Heavy and Light Chain Mutations Against an Acylphosphatase: Worked Problems

The target is an acylphosphatase from the Terrabacteria group, possibly one domain of a longer protein. Acylphosphatases are small enzymes that hydrolyse acyl phosphates.

Target sequence: MEAVHLLVSGTVQGVGYRAACRRAAESAGATGWVRNLDDGRVEAVVAGSREAVEAMVVWCHEGPRAAVVDRVEAAPLDAPPPGLADRFEVR

The site combines a loop, Gln13 to Gly16, with helical residues such as Arg18, Ala19, Arg22, Arg23, Val58, Trp59 and Glu62, and with loop residues Arg65, Ala66, Arg87 and Val90. It is rich in arginine, with nonpolar patches between the charges. The structures and the binding outcomes in these problems all come from a structure prediction model, and none was measured.

The binder is an antibody Fv with a heavy and a light chain, each numbered sequentially from its first residue.

Starting sequence, heavy then light: VH: QVQLQQSGAELMNPGASVKISCKSTGYTSPDYLIEWVKQRPGHGLEWMGEIDLEERKPNHNEKFKGKAIFTADASSNTAYMELSSLTSEDSAVYYCAREDDDIGSGLAYWGQGTLVTVSA VL: DVLMTQTPLSLPVSLGDQASISCRSSQTLVDAIGNNLLEWYLQKPGQSPKLLIYKASNRASGVPDRVSGSGSGTDFTLKISRVEAEDLGVYYCFQDKKVPLTFGGGTKLEIK

Structure prediction before any mutation:
Amino acid sequence: MEAVHLLVSGTVQGVGYRAACRRAAESAGATGWVRNLDDGRVEAVVAGSREAVEAMVVWCHEGPRAAVVDRVEAAPLDAPPPGLADRFEVR
Amino acid sequence: QVQLQQSGAELMNPGASVKISCKSTGYTSPDYLIEWVKQRPGHGLEWMGEIDLEERKPNHNEKFKGKAIFTADASSNTAYMELSSLTSEDSAVYYCAREDDDIGSGLAYWGQGTLVTVSA
Amino acid sequence: DVLMTQTPLSLPVSLGDQASISCRSSQTLVDAIGNNLLEWYLQKPGQSPKLLIYKASNRASGVPDRVSGSGSGTDFTLKISRVEAEDLGVYYCFQDKKVPLTFGGGTKLEIK
Repeated sequence: MEAVHLLVSGTVQGVGYRAACRRAAESAGATGWVRNLDDGRVEAVVAGSREAVEAMVVWCHEGPRAAVVDRVEAAPLDAPPPGLADRFEVR
Repeated sequence: QVQLQQSGAELMNPGASVKISCKSTGYTSPDYLIEWVKQRPGHGLEWMGEIDLEERKPNHNEKFKGKAIFTADASSNTAYMELSSLTSEDSAVYYCAREDDDIGSGLAYWGQGTLVTVSA
Repeated sequence: DVLMTQTPLSLPVSLGDQASISCRSSQTLVDAIGNNLLEWYLQKPGQSPKLLIYKASNRASGVPDRVSGSGSGTDFTLKISRVEAEDLGVYYCFQDKKVPLTFGGGTKLEIK
């Protein structure tokens, strides 16, 4: 399966981004995690089918209703990181 | 067994301010919004805004900017809404609500409502 | 703002009837991954609203099979296959895709 590392910049913290990301990932059939970084960005790892990963990258550019996403930096991973939970996690 | 418990009914004079609380119990998830909803008699439901309980960052319906202030105390899992410069238009039941961790989308949990009555 | 238009405003029924309530949004409610961000709530007199349907068609916990949601994009329907007394009250559709979040005007389901 595929995996991607994402860094999301903009007005993306305090707008429910992590919870919305988890719901989007569950709906798309993706696993991984999302967290807030101290610098104001949101960081995520998304793993799943090619279609699920691609959908989640598109979703991250949109974000939840109150977000203003300025940039999404997507870096493909060679393989899903070991130790991912069965469900997408909020950290 | 998530519950939202709101503060009790308030009878207020015009021009006063009131602060309504919404305490969450039975919740372990760190990142969900509390939504605030107004219901006037004879009117439907109206979304007022929301606050991220952990980061304490509000997002308002523009209609209620200047009328409502949303705050939160993460250590007590309590959200607050303060209404200022009360008029008869503010007489309503006010609800808090939030989503369920496992079901996802949708306001699965609602407080019992807080009646605010502003005397004419 | 996303305008939510419910019809009818009042729906008188006999117990056992089928009931159908329409909700139309002024903008698409489909998000980037294909979910319709539309919900249905029932409010009985003196009670808080109760979530019935989320993402247009998924029943919330404890909602009986006779209550169903359908539709996509801008046109949504709530159906009750055989109305029971516990189904009486005011039904609201609600969109949570775009700020401000907006409810429909409500549909009162009541006995003839």

In each problem, mutations are made to the parent sequence, the best-ranked design so far. If a design ranks better, it becomes the next parent.

1. Problem: Heavy D102L, in CDR-H3, replaces an acid with a nonpolar side chain. Light A32W, in CDR-L1, replaces a very small side chain with a very large one. How does the design compare with the parent sequence?

Solution: It ranks far worse, and the parent stays. In the parent, heavy Asp102 forms a salt bridge with target Arg87, while light Ala32 lies against Val58, Trp59 and Glu62 and makes a hydrogen bond to Glu62 through its own backbone. The model finds no reliable placement for the mutant, so its contacts cannot be read. Leucine cannot replace the lost charge and tryptophan may be too bulky, but the two effects are not separated.

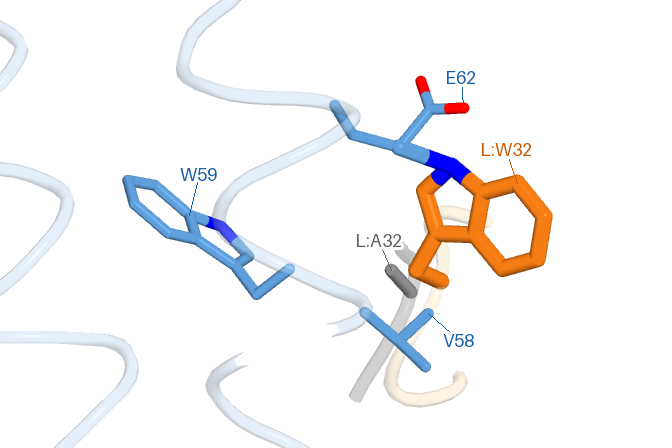
Close-up of light A32W with target residues Val58, Trp59 and Glu62; the old side chain is gray, the new one orange and the target blue. Only one of the repeated predictions is pictured each time, with dashes for its possible hydrogen bonds; the text counts only contacts that most of the models share.

2. Problem: Heavy S29F, in CDR-H1, swaps a small polar side chain for an aromatic one. Heavy D101E, in CDR-H3, lengthens an acid. What does the pair do?

Solution: The pair is favored by the calculation, and both mutations are carried forward. Ser29 has no steady contact with the target, whereas Phe29 rests on Ala19. Residue 101 keeps its backbone hydrogen bond to Arg22 as either acid. Nearby, heavy Pro30 now meets Val90, and Asp31 touches Gly16 and hydrogen-bonds through its side chain to the backbone of Tyr17. Heavy Glu55 gives up some contact with Gln13 and Gly14. The new nonpolar contact of Phe29 probably helps, though D101E came with it.

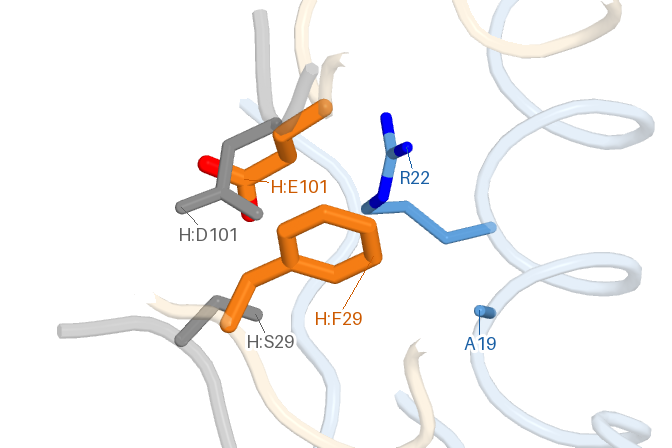
Close-up of heavy D101E and heavy S29F with target residues Ala19 and Arg22.

3. Problem: Heavy D52S, in CDR-H2, removes a charge. Light A32V, in CDR-L1, adds a little nonpolar bulk, and light L101V, in CDR-L3, trims some away. Is the combination an improvement?

Solution: The modelled interface improves, and all three mutations join the parent sequence. At the mutated positions little is gained: Ser52 still touches Gly14, Val101 still touches Arg65, and Val32 keeps Val58 and Glu62 but loses Trp59 and the backbone hydrogen bond to Glu62. The gains lie elsewhere in the heavy chain, where Leu33 reaches Val15, the Asn59 side chain hydrogen-bonds to the backbone of Gly14, and Glu101 lies against Arg22. The contacts do not show which mutation is responsible.

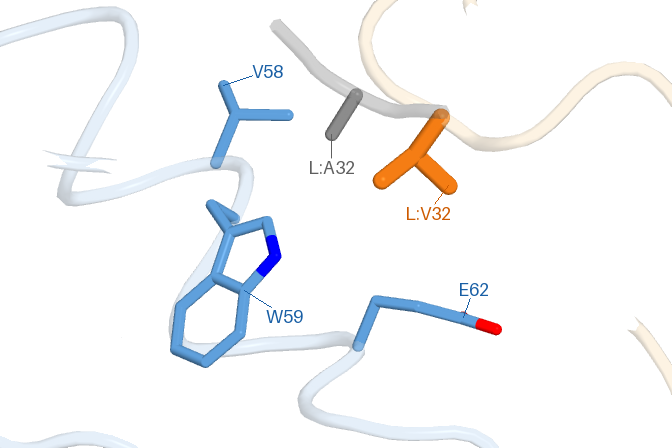
Close-up of light A32V with target residues Val58, Trp59 and Glu62.

4. Problem: Heavy L33F, in CDR-H1, introduces an aromatic ring. Heavy E101P, in CDR-H3, replaces an acid with proline, and light V32A restores the starting residue in CDR-L1. Where does this design rank?

Solution: Far below the parent sequence, which is kept. Phe33 covers the same Val15 and Gly16 as Leu33, and light Ala32 regains Trp59 and its backbone hydrogen bond to Glu62. The clearest loss is at heavy 101: Glu101 makes backbone hydrogen bonds to Arg22 and Arg23 and lies against Arg22, while Pro101 only grazes Arg22. Phe29 also leaves Ala19, and Asp102 loses its salt bridge with Arg22. Losing an acid beside arginines may contribute, but three mutations changed together.

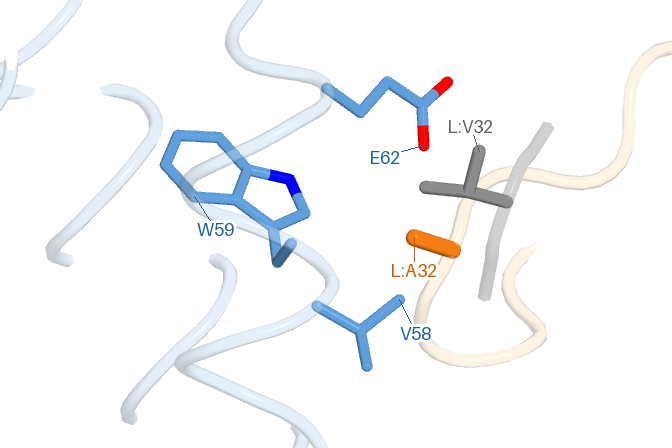
Close-up of light V32A with target residues Val58, Trp59 and Glu62.

5. Problem: Two CDR-H3 mutations are made. Heavy D100L turns an acid into a nonpolar residue, and heavy G104Y gives a bare glycine position a large aromatic side chain. What is the verdict?

Solution: The design ranks worse, so the parent is unchanged. Asp100 lies at the edge of Arg23, and Leu100 has no steady contact. Tyr104, for all its size, only grazes Arg23, as Gly104 did. Leu33 loses Val15, and Glu101 loses its backbone hydrogen bond to Arg23. One plausible factor is the loss of a negative charge near Arg23, though G104Y may matter as much.

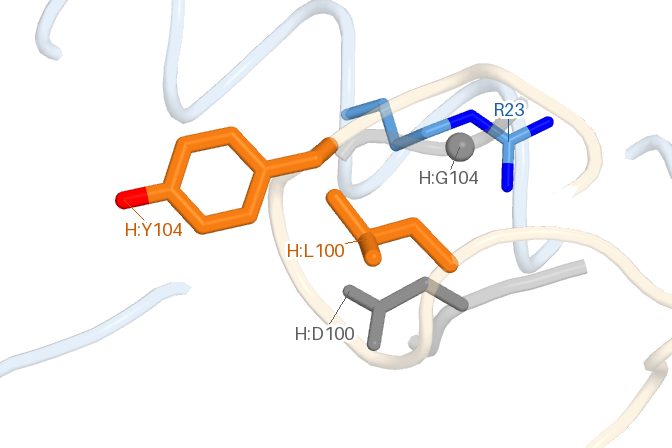
Close-up of heavy G104Y and heavy D100L with target residue Arg23, the old binder laid onto the new pose.

6. Problem: Heavy S52K, in CDR-H2, brings in a long, positively charged side chain. Light V101E, in CDR-L3, brings in a negative one. Do they suit the site?

Solution: The calculation strongly disfavors the pair, and the parent remains. Ser52 touches Gly14 and light Val101 touches Arg65, but the mutant has no dependable modelled placement to compare. Lysine's positive charge may fit poorly in a site so rich in arginine. A glutamate might be expected to suit Arg65, yet it does not rescue the design.

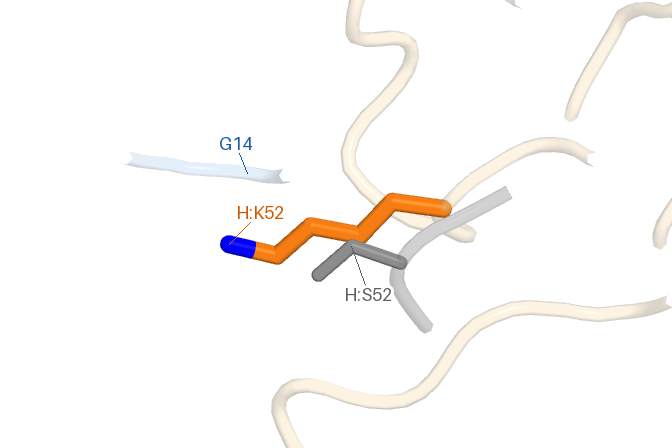
Close-up of heavy S52K with target residue Gly14.

7. Problem: Three CDR-H3 mutations arrive together: heavy E101Y and D102Y exchange acids for aromatic residues, and heavy G104R adds a long positive side chain. What happens?

Solution: The modelled interface deteriorates, and the parent is retained. Tyr101 still touches Arg22 and keeps a backbone hydrogen bond to it, but loses the one to Arg23. Tyr102 has no steady contact, so the salt bridge between Asp102 and Arg22 is gone, along with an unfavorable closeness to the like-charged Glu26. Arg104 does find partners, with a backbone hydrogen bond to Arg23 and a side-chain one to the backbone of Glu26. Those gains may not repay the loss of two acids facing arginines.

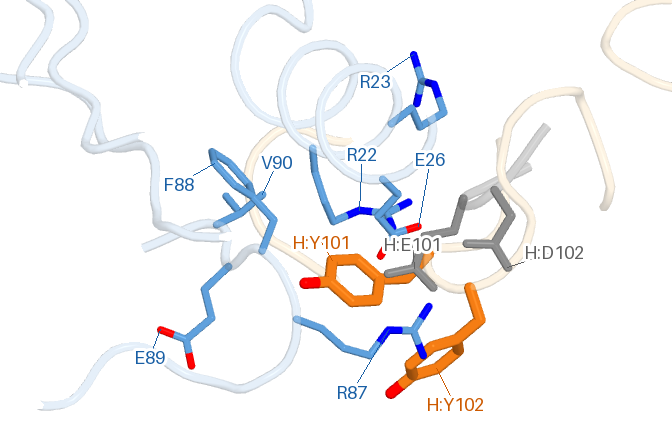
Close-up of heavy E101Y and heavy D102Y with target residues Arg22, Arg23, Glu26, Arg87, Phe88, Glu89 and Val90.

8. Problem: Heavy E99M removes a charge from CDR-H3, heavy G104T adds a small polar side chain there, and light V32P places proline in CDR-L1. How does the total come out?

Solution: The design ranks level with the parent sequence, which is not replaced. Glu99 has a salt bridge with Arg23, and Met99 merely brushes Arg23 and Arg65. Thr104, however, lies against Arg23 and makes a backbone hydrogen bond to it, and light Pro32 touches Trp59 as well as Val58 and Glu62. The new contacts may offset the lost salt bridge.

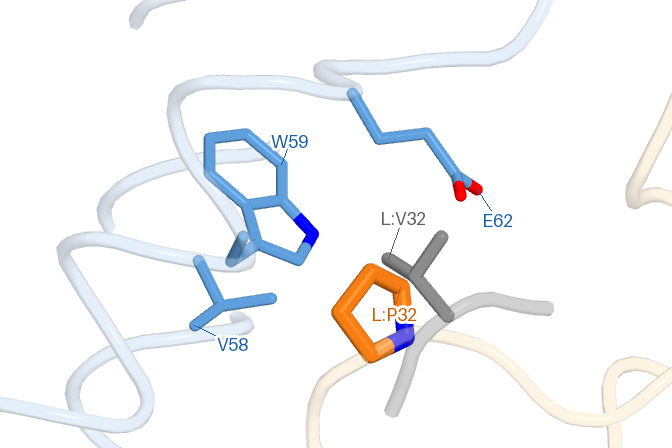
Close-up of light V32P with target residues Val58, Trp59 and Glu62.

9. Problem: Heavy E50Y, in CDR-H2, trades an acid for an aromatic residue. Light V32T, in CDR-L1, and light K97N, in CDR-L3, alter polarity and charge. What is the result?

Solution: A large drop in rank, with the parent kept. Heavy Glu50 forms a salt bridge with Arg65; Tyr50 turns to Val15 and Ala66 instead. Light Thr32 keeps Glu62 but loses Val58, and residue 97 grazes Arg65 in either form. The likeliest cost is the missing charge opposite Arg65, since tyrosine cannot supply it, although the light chain mutations cannot be excluded.

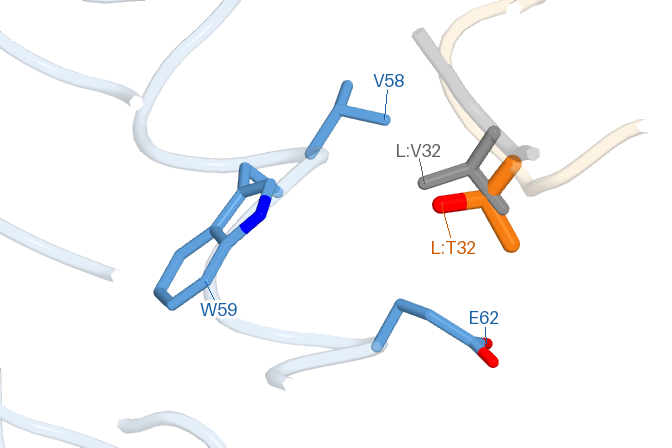
Close-up of light V32T with target residues Val58, Trp59 and Glu62.

10. Problem: Heavy E101W puts a large aromatic residue in CDR-H3. In CDR-L3, light D96E lengthens an acid and light V99D creates one. Does the rearrangement pay?

Solution: No; it is disfavored, and the parent stands. Trp101 touches Arg22 and Val90 but keeps only one of Glu101's two backbone hydrogen bonds. In the light chain the salt bridge with Arg65 moves: Glu96 loses it and Asp99 gains it. Meanwhile heavy Phe29 leaves Ala19, and Leu33 leaves Val15 and Gly16. The bulk of tryptophan may disturb these neighbors, but that remains a guess.

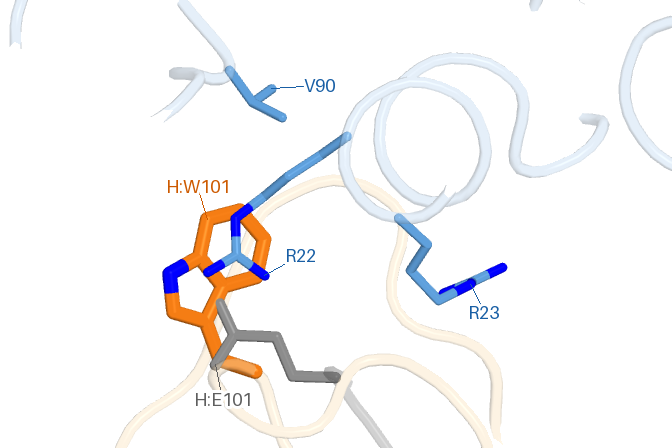
Close-up of heavy E101W with target residues Arg22, Arg23 and Val90.

11. Problem: Heavy F29Y adds a hydroxyl to an aromatic ring in CDR-H1, heavy I103T makes a CDR-H3 residue polar, and light V99L slightly enlarges a CDR-L3 residue. Are such modest mutations neutral?

Solution: Not here: the design ranks worse and is set aside. Yet Tyr29 still rests on Ala19, and Leu99 still covers Arg65 and Ala66. Thr103 loses only a marginal touch on Arg23. Leu33 loses Val15 and Asn59 loses its hydrogen bond to Gly14, while Glu101 gains a salt bridge with Arg22. The contacts do not clearly explain the decline.

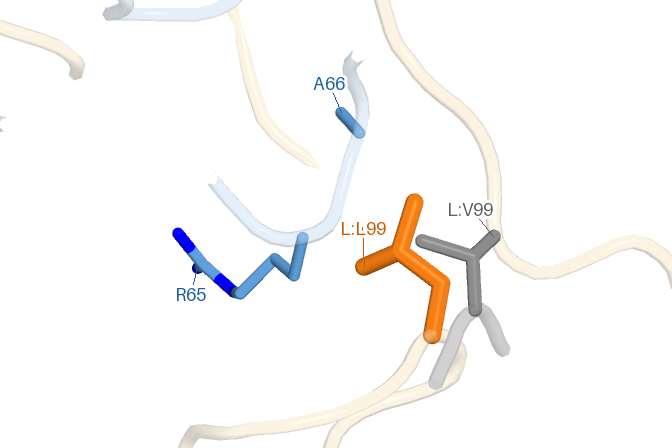
Close-up of light V99L with target residues Arg65 and Ala66.

12. Problem: Heavy I103E introduces an acid in CDR-H3, and light V32I extends a nonpolar side chain in CDR-L1. Which way does the ranking move?

Solution: Hardly at all, so the parent is kept. Ile32 holds Val58 and Glu62 and adds a backbone hydrogen bond to Glu62. Glu103 shifts from the edge of Arg23 to the edge of Glu26 and Ser27. An acid near Glu26 is poorly matched in charge, which may cancel a small gain in the light chain.

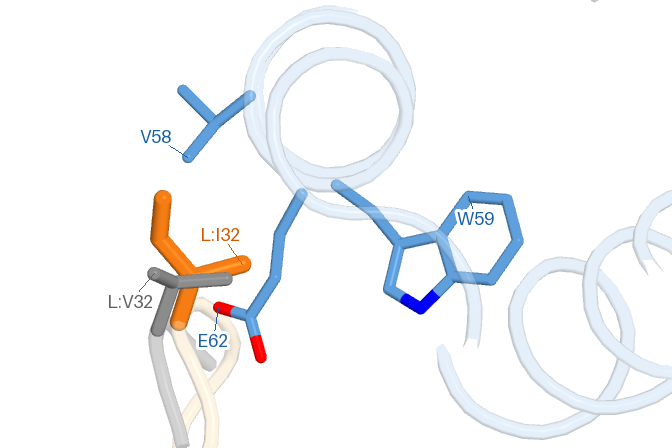
Close-up of light V32I with target residues Val58, Trp59 and Glu62.

13. Problem: In CDR-H3, heavy D100N and D102W both remove acids, the second in favor of a large aromatic residue. Light K97N removes a positive charge from CDR-L3. What does the model predict?

Solution: A far worse ranking, leaving the parent in place. Trp102 touches Arg22 and Arg87, but the salt bridge of Asp102 with Arg22 is gone. Asn100 has no steady contact, and Glu101 loses its contact with Arg22 and its backbone hydrogen bond to Arg23. Contact area from tryptophan seemingly does not make up for the missing negative charge, though the mutations are not isolated.

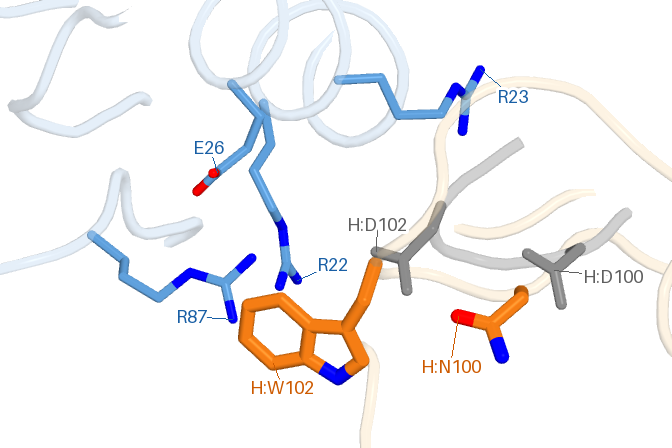
Close-up of heavy D102W and heavy D100N with target residues Arg22, Arg23, Glu26 and Arg87.

14. Problem: Heavy L33F, in CDR-H1, is paired with heavy E54Y, in CDR-H2, which replaces an acid with an aromatic residue. How does the pair fare?

Solution: Very poorly in the calculation, and the parent is unchanged. Leu33 sits on Val15 and Gly16, and Glu54 has a salt bridge with Arg18. The model gives no trustworthy position for either replacement. Tyrosine has no charge to offer Arg18, which may be part of the cause.

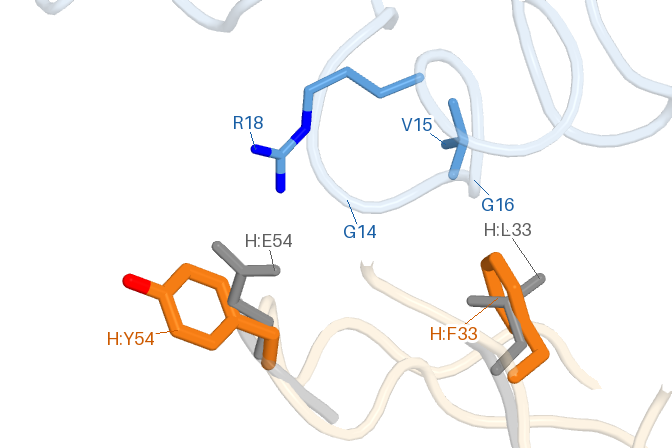
Close-up of heavy L33F and heavy E54Y with target residues Gly14, Val15, Gly16 and Arg18.

15. Problem: Heavy E55D, in CDR-H2, and heavy E101D, in CDR-H3, each shorten an acid without removing its charge. Light V32A trims CDR-L1. Is charge alone enough?

Solution: The design ranks far worse, and the parent is retained. Asp55 keeps its salt bridge with Arg18 and its side-chain hydrogen bond to the backbone of Gly14, but loses Gln13 and Asn36. Asp101 keeps the backbone hydrogen bond to Arg22 and loses the one to Arg23. Light Ala32 gains a backbone hydrogen bond to Glu62 but no longer touches Val58. The shorter acids may simply reach less of the target.

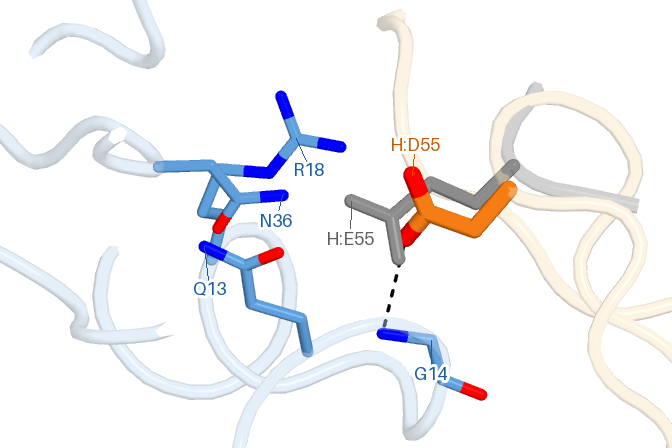
Close-up of heavy E55D with target residues Gln13, Gly14, Arg18 and Asn36.

16. Problem: Two neighbors in CDR-H2 change at once: heavy E54Y removes an acid, and heavy E55D shortens one. What follows?

Solution: The modelled interface deteriorates sharply, and the parent is kept. Both glutamates form salt bridges with Arg18, and Glu55 also reaches Gln13, Gly14 and Asn36. No credible placement emerges for the mutant. Weaker charge pairing with Arg18 is a reasonable suspect, but the two mutations cannot be told apart.

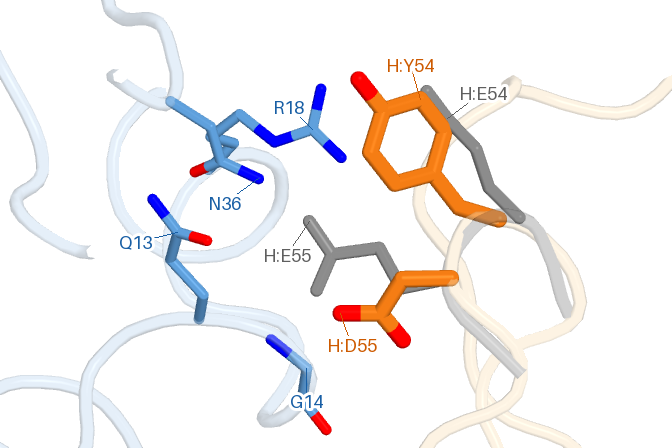
Close-up of heavy E55D and heavy E54Y with target residues Gln13, Gly14, Arg18 and Asn36, the variant laid onto the earlier design's pose.

The best design overall is therefore the parent sequence established in problem 3, carrying heavy S29F, D101E and D52S with light A32V and L101V. It is predicted to rank far better than the starting sequence.

Final sequence, heavy then light: VH: QVQLQQSGAELMNPGASVKISCKSTGYTFPDYLIEWVKQRPGHGLEWMGEISLEERKPNHNEKFKGKAIFTADASSNTAYMELSSLTSEDSAVYYCAREDEDIGSGLAYWGQGTLVTVSA VL: DVLMTQTPLSLPVSLGDQASISCRSSQTLVDVIGNNLLEWYLQKPGQSPKLLIYKASNRASGVPDRVSGSGSGTDFTLKISRVEAEDLGVYYCFQDKKVPVTFGGGTKLEIK

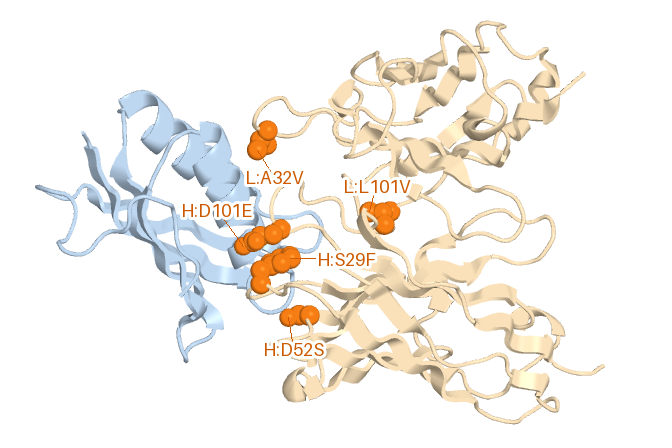
The whole final complex, with the target pale blue, the binder pale orange and the side chains that differ from the start shown as orange spheres.

What does this target want from a binder? Above all, the predictions favor acids facing its arginines. In the heavy chain, Glu35 and Glu50 pair with Arg65, Glu54 and Glu55 with Arg18, and Asp102 with Arg22; light Asp96 also pairs with Arg65. Every design that replaces Glu50, Glu54 or Asp102 with an uncharged residue ranks worse, always with other mutations present. Glu35 is never tested. Glu99 looks more replaceable, since a design with methionine there holds level. Length seems to matter too: both designs that shorten Glu55 rank far worse. Heavy Glu101 works largely through its backbone, and no replacement tried there ranks better.

Between the charges, the site takes nonpolar side chains of fitting size: heavy Phe29 on Ala19, heavy Leu33 on Val15 and Gly16, and light Val99 on Arg65 and Ala66. Light 32 accepts valine, isoleucine or proline, while tryptophan appears only in a design that fails badly in the model. Heavy 52, beside Gly14, suits a small serine.

The predictions advise against removing acids near the arginines, adding lysine at heavy 52, or enlarging heavy Leu33 to phenylalanine. Because the mutations were tested in groups, these are leanings rather than rules.